The target was a bacterial YdhG-like domain-containing protein. Its binding site spanned several strands and their adjoining loops, an aromatic surface bordered by basic side chains.

Target sequence: MKPATVDDYIAQSPEEVRPILEKIRATIRRAAPKATERISYRMPAFFQDGVLVYIGAFKNHIGLYPPVCGDEALEAEVAPYEGEKGNLRFPLDRPIPYGLIGRIVKSHVRENAARAAAKASTARSRRSGTRSRG

The starting design, a 94-residue helical minibinder: LQEMLLDLLNDYVKLVKKDEDITDKDRKETVKKTKKLIKEAEKAGDKKALKKTGKKLSALIKKVNKKYPGFDARDVSAGLDMLFDIIDEGLVYQ

Co-folded model of the target and the binder:
């Protein structure tokens, strides 16, 4: 069945992963209190100025998307959790690093805000008509 | 899996149609290519075929983003990465 809400997704997950998913959800909400949550592509998705993170429960790990970039120290911290393609995988047979997940979300909040500000600046320059008009 | 890939492809068409910076020529070409991938995904009979189509979408996204760095396809790109993980590793939920 296709989940309609994050609550539905968690309820449809195996019982042993539900507390982990709830704690990850709470961690994301604390790191990004203004973010909205929804189901996108059948997985929990969190948005603030664009996509912040997706999370997915897999047989042996939690997947978290997108990867970190633009923060060398944080990139080093997540390196042990990077899969072959750079996607983040948090094994279920080990403690979930909730603190690190929170820092990843905050990094994406900053990146999204910077991108939104840059896009707004470009739109204003285009409207000013500082160049020739056709 | 087929439904997920179709959702990703259709969402990419919507993103390309909405973007203001992509030229009309490139928009029309990209939509045409993406619609060909939709037909390919509809005919895919197994996970291998779906993955092949997904890789073509990934390449198309990369090509467009190289020419238009400000084009925001991150939502579709993240979804596509999730699709590849589901194909390769399986998914816990139903």
């Amino acid at each position: 069945m296709k989940p309609a809400t994050v609550d539905d997704y968690i309820a449809q997950s195996p019982e042993e992963v539900r507390p982990i998913l709830e704690k990850i959800r709470a961690t994301i909400r604390r790191a990004a209190p203004k973010a909205t949550e929804r189901i996108s592509y059948r997985m929990p998705a969190f948005f603030q100025d664009g996509v912040l993170v997706y999370i997915g429960a897999f047989k042996n790990h939690i997947g978290l998307y997108p990867p970190v970039c633009g923060d060398e120290a944080l990139e080093a911290e997540v390196a042990p959790y990077e899969g072959e393609k750079g996607n983040l995988r948090f094994p279920l047979d080990r403690p979930i690093p909730y603190g690190l997940i929170g820092r990843i979300v905050k990094s994406h909040v900053r990146e999204n805000a910077a991108r939104a500000a840059a896009k707004a600046s470009t739109a204003r320059s285009r409207r000013s008509g500082t160049r020739s008009r056709g | 899996l087929q439904e997920m890939l179709l959702d990703l492809l259709n969402d990419y068409v919507k993103l390309v149609k909405k973007d203001e910076d992509i030229t009309d020529k490139d928009r029309k070409e990209t939509v045409k290519k993406t619609k060909k991938l939709i037909k390919e995904a509809e005919k895919a009979g197994d996970k291998k075929a779906l993955k092949k189509t997904g890789k073509k979408l990934s390449a198309l996204i990369k090509k467009v983003n190289k020419k238009y760095p400000g084009f925001d396809a991150r939502d579709v790109s993240a979804g596509l990465d999730m699709l590849f993980d589901i194909i390769d590793e399986g998914l816990v939920y139903q």

The binder's helix 4 lay across target M43, Y54, F58 and Y65, its helix 1 covered target Y41, and its tail reached target P14 and A57. All structures and binding effects described here, however plausible, were computed and not measured.

In the first step, D85M was predicted to lower affinity. The aspartate, on binder helix 4, had hydrogen-bonded to target Y65 and N87. Methionine lay against target F58, H61, G63 and N87 but made neither bond, and binder M82 lost touch with target Y41 and Y54. Extra packing apparently could not replace the polar contacts, and the starting design stayed.

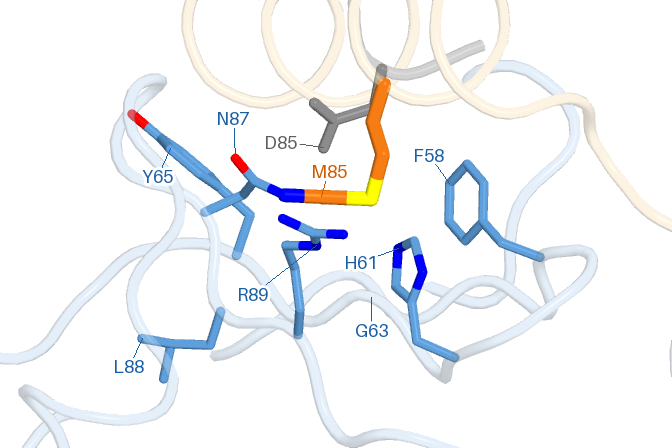
D85M near target F58, Y65 and N87, with the old side chain gray, the new one orange and target residues blue. Here and below, any dashes link polar atoms that lie close in one sampled model; the description keeps to bonds found in a majority of the models.

After D7E/K17E, the binder showed about the same predicted affinity as the start. On helix 1, the longer E7 still rested on target Y41 and added a salt bridge to target R42, while position 17 had no lasting partner either way. Exposed salt bridges often pay little, which may explain the tie. Neither swap was kept.

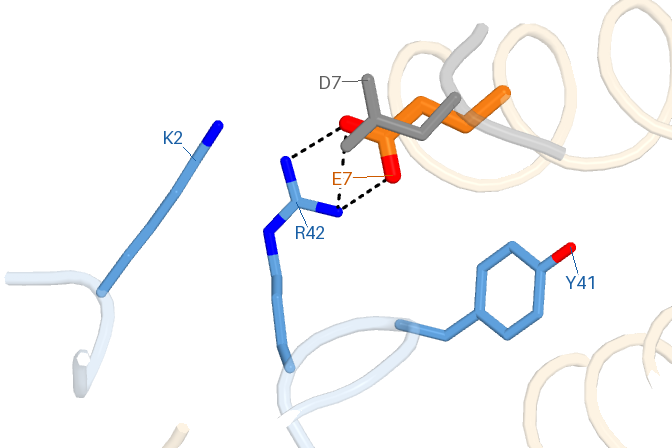
D7E beside target K2, Y41 and R42.

For variant D85M/Y93M, computed affinity fell relative to the start. M85 again gave up the hydrogen bonds to target Y65 and N87. In the tail, Y93 had grazed target Q12, whereas M93 settled on target Y9. Since D85M had already hurt alone, it was the likely cause, and the pair was dropped.

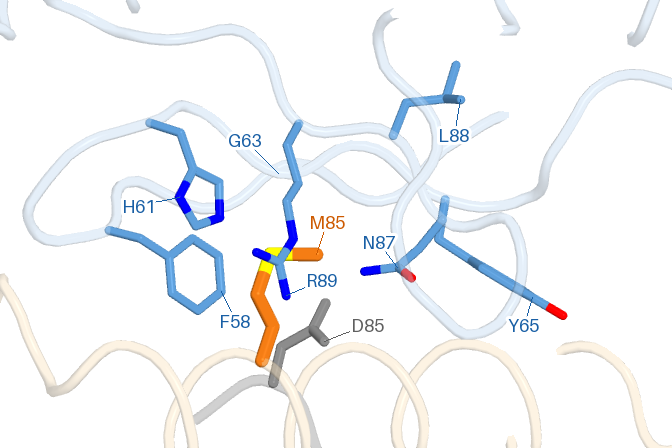
D85M among target F58, H61, Y65 and N87.

The D75R mutant looked like an improvement in predicted binding. On helix 4, the aspartate had hydrogen-bonded to target Y54. Arginine held Y54 through its backbone and stretched out to target F47. That added packing seemed to outweigh bringing a positive charge near target R38, and this became the best design so far.

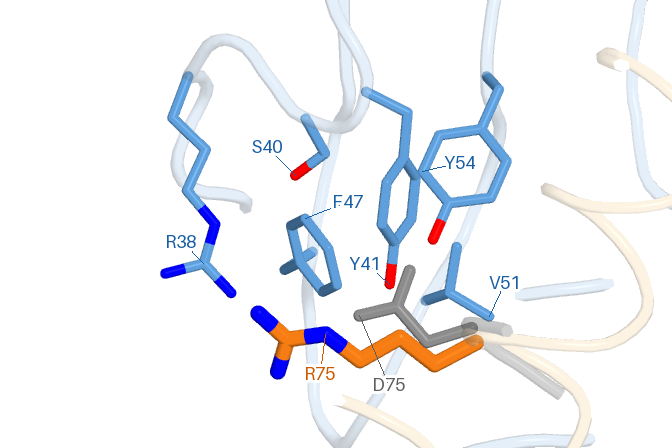
D75R with target R38, F47 and Y54.

The binder with I86L/G90F was expected to match the best design so far. Leucine, on helix 4, covered target M43 and F58 as isoleucine had, suggesting that either shape fitted. In the following loop, G90 had skimmed target F58 and K59, but F90 found no stable partner, and binder L91 lost target M43. The swaps were left out.

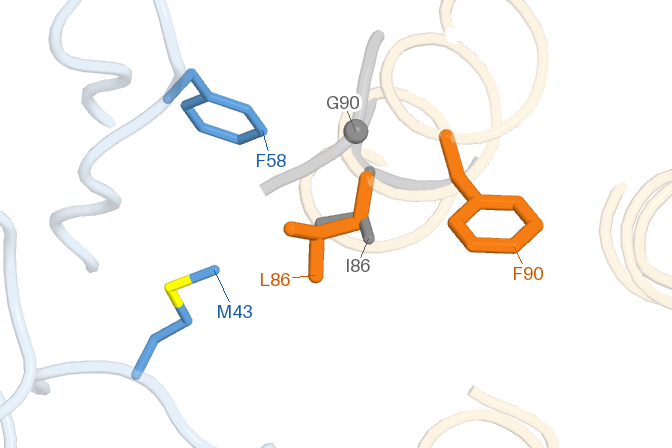
I86L/G90F with target M43 and F58.

With D72H/A78P, affinity was predicted to drop sharply. Loop residue D72 had formed a salt bridge with target R115, which histidine only brushed. P78 kept alanine's contacts with target Y54 and P66, but proline tends to distort helices, and binder R74 lost its hydrogen bond to target N112. Either swap could have been responsible, and both were discarded.

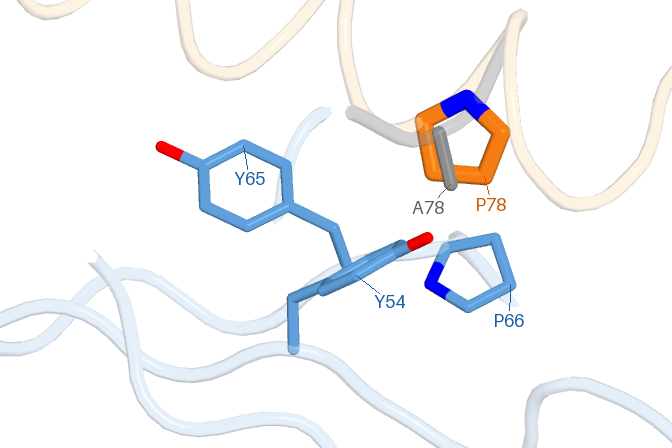
A78P against target Y54, Y65 and P66.

After E3Y/D11Y, the binder showed a large loss in modelled affinity. On helix 1, E3 had paired with target K2 and R42, and D11 had hydrogen-bonded to target Y41. Neither tyrosine held any steady contact, and binder R74 and R75 also lost interactions. This basic edge of the site appeared to suit acids better than bulky rings, though the swaps were not separated. Both acids stayed.

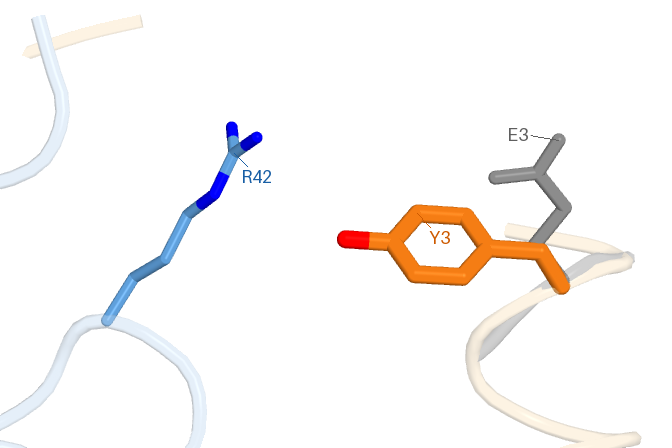
E3Y near target R42, with the earlier binder overlaid on the new pose.

For variant K63Y/R75D, predicted affinity decreased relative to the best design so far. Position 63, on helix 3, did not engage the target with either side chain. Restoring D75 exchanged the packing on target F47 for contacts with target V51, while binder R74 lost its salt bridge to target E111. The reversal probably explained the decline, and the pair was set aside.

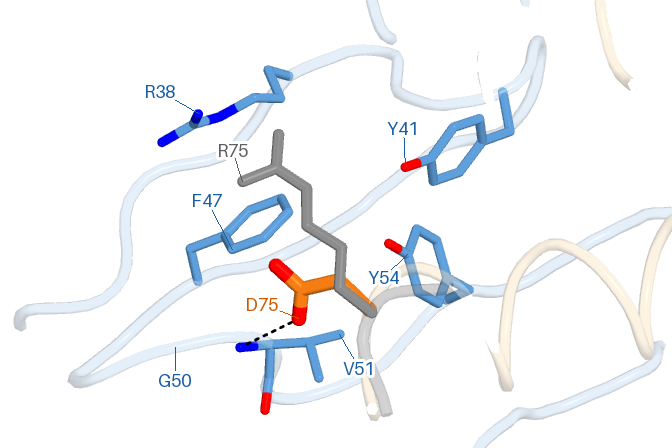
R75D among target F47, V51 and Y54.

The D7E mutant looked like a wash in the predictions. Both acids leaned on target Y41, and the salt bridge to target R42 did not recur. Although binder D21 gained a bridge to target K119 elsewhere, the longer side chain offered no evident benefit, so D7 remained.

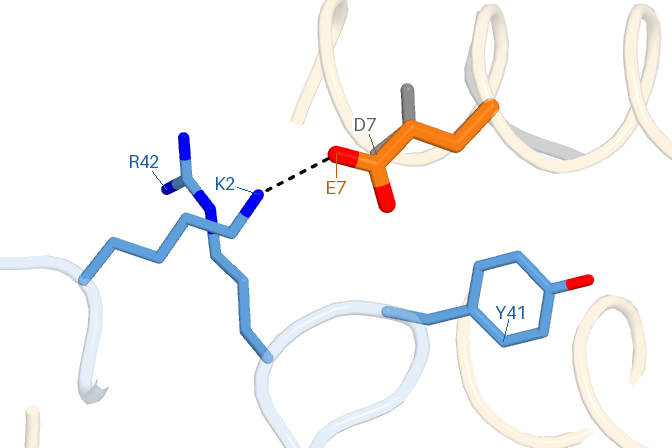
D7E alongside target K2, Y41 and R42.

The binder with R75Y/D85V was predicted to fall far short of the best design so far. Y75 hydrogen-bonded to target S40 and nestled among target Y41, F47 and Y54. V85, however, retained only target F58, and binder R74 let go of target E111 and R115. The missing hydrogen bonds at position 85 were a plausible cause, though Y75 may have contributed. Neither swap went forward.

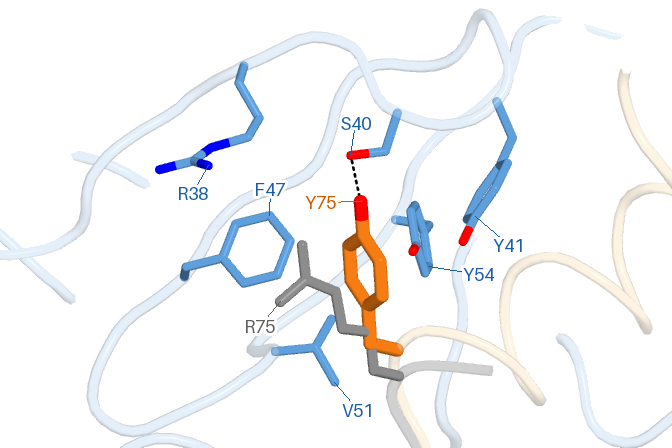
R75Y with target S40, Y41, F47 and Y54.

With L8V/V92W, affinity was expected to stay put. The smaller V8 still reached target Y41 from helix 1. In the tail, tryptophan kept target P14 and A57, hydrogen-bonding to the latter's backbone, but left target F58 and K59 for Q12 and S13. Gains and losses may have cancelled, and the pair was not adopted.

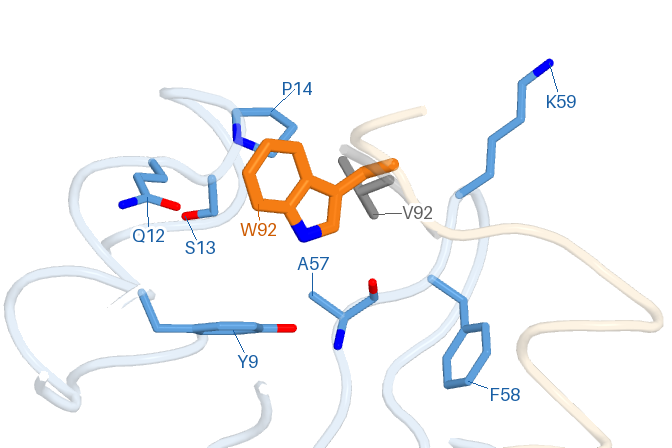
V92W near target Q12, S13, P14 and A57.

After R74H/A78F, the binder showed a loss in predicted affinity. On helix 4, R74 had made a salt bridge to target E111 and a hydrogen bond to target N112, while the shorter histidine merely rested on target R115. F78 added target V51 to alanine's contacts. Lost polar reach or crowding by the ring could each have mattered, so both swaps were rejected.

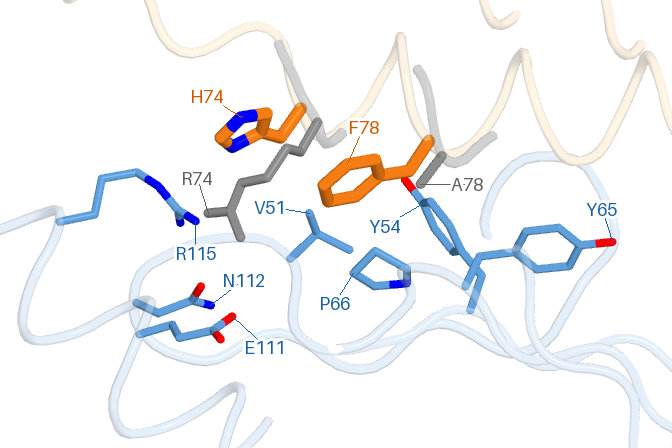
R74H/A78F with target V51, Y54, P66, E111, N112 and R115.

For variant L8M/V92A, computed affinity increased over the best design so far. Methionine took over leucine's contact with target Y41. A92 gave up target K59 but stayed against P14, A57 and F58, and its backbone hydrogen-bonded to that of A57, as V92's had in the starting design. A smaller side chain may have eased that approach, or flexible M8 may have fitted Y41 better. Both were carried forward.

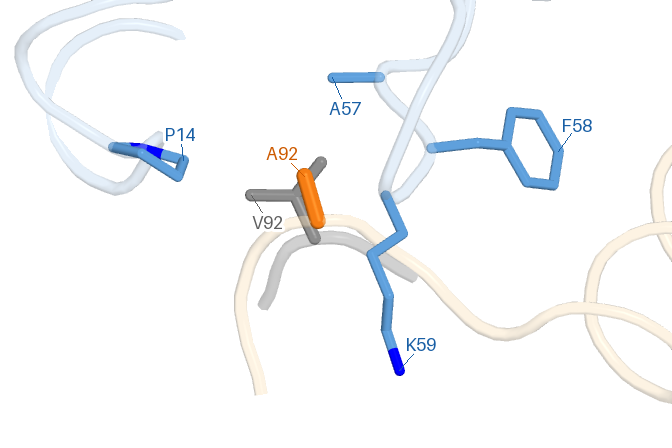
V92A beside target P14, A57, F58 and K59.

The D85F mutant looked like a long stride backward for predicted binding. The ring touched target F58, H61, N87 and R89 but could not supply aspartate's hydrogen bonds to Y65 and N87. Binder E3 and R74 also lost salt bridges. As with methionine, hydrophobic bulk seemed a poor substitute here, and D85 was retained.

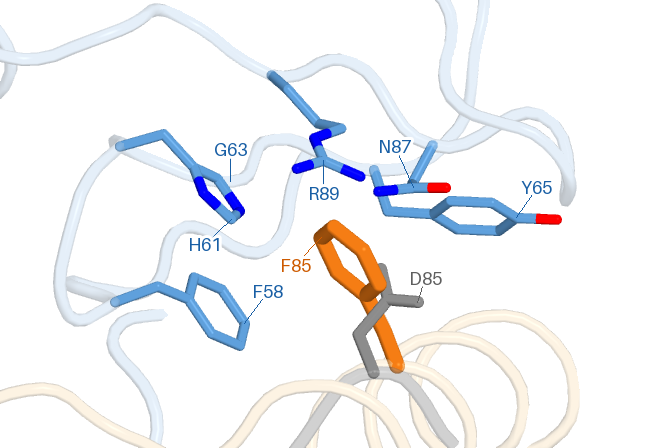
D85F among target F58, H61, Y65, N87 and R89.

The binder with M82F/D85S was predicted to underperform the best design so far. In the middle of helix 4, F82 kept target M43 and Y65 but traded Y54 for F58. Serine preserved the hydrogen bond to target Y65 and lost the one to N87. Polarity alone may have been insufficient at position 85, although the effect of F82 could not be separated. Neither was kept.

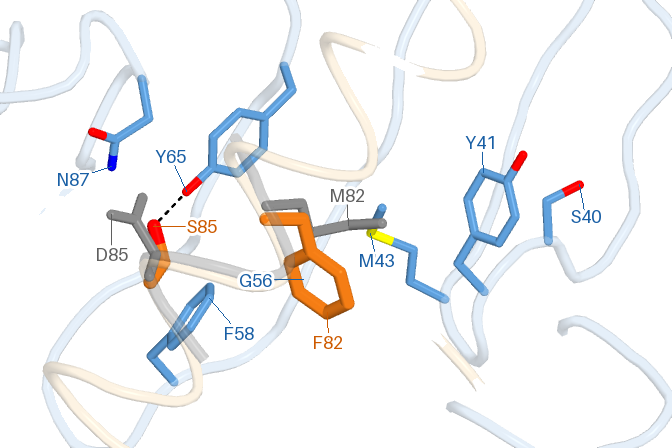
M82F/D85S with target M43, F58, Y65 and N87.

With G79A/Y93N, affinity was predicted to rise. G79 had scarcely reached target Y41 and Y54, whereas alanine's methyl group sat against both. Alanine also generally stabilizes a helix better than glycine. In the tail, N93 surrendered tyrosine's packing on target Y9 and S13 and only grazed Q12. The contacts made A79 an appealing explanation, but neither swap was tried alone, and both were kept.

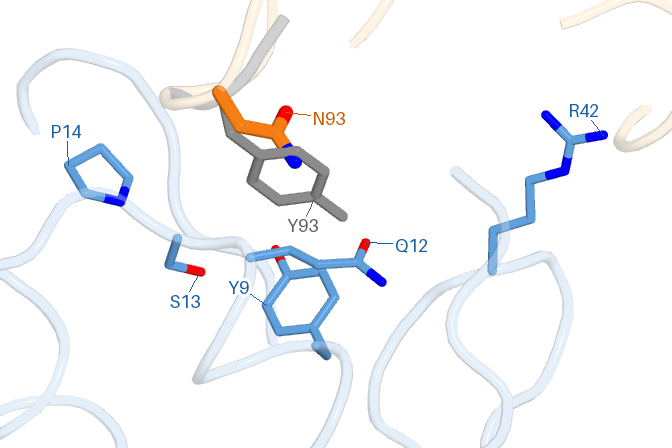
Y93N near target Y9, Q12 and S13.

The best design overall thus carried L8M/D75R/G79A/V92A/Y93N. It was predicted to bind far better than the start, with a confidently modelled interface.

Final sequence: LQEMLLDMLNDYVKLVKKDEDITDKDRKETVKKTKKLIKEAEKAGDKKALKKTGKKLSALIKKVNKKYPGFDARRVSAALDMLFDIIDEGLANQ

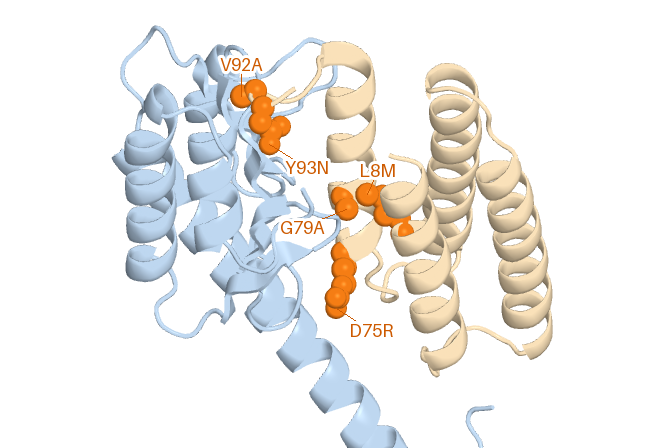
The final complex, with the target pale blue, the binder pale orange and the side chains that differ from the start as orange spheres.

Taken together, the predictions favored a binder whose helix 4 combined close packing with well-placed polar groups. The clearest preference was for aspartate at 85, bonded to target Y65 and N87, since every variant that replaced it fared worse. Arginine was preferred over aspartate at 75, where it reached target F47. The favored helix also had R74 directed at target E111 and N112, small alanines at 78 and 79 against target Y54, methionine at 82, and an aliphatic side chain at 86 over target M43 and F58, though the evidence for these came from paired swaps.

Outside that helix, the favored design placed acids at 3 and 11 and methionine at 8 around target Y41 and R42, and a small residue at 92 with its backbone bonded to target A57. The predictions argued against hydrophobic side chains at 85 and against replacing both E3 and D11 with tyrosine, and they suggested caution over proline in helix 4 or the loss of D72 or R74. Variants with a longer acid at 7 or large rings at 90 or 92 brought no predicted gain.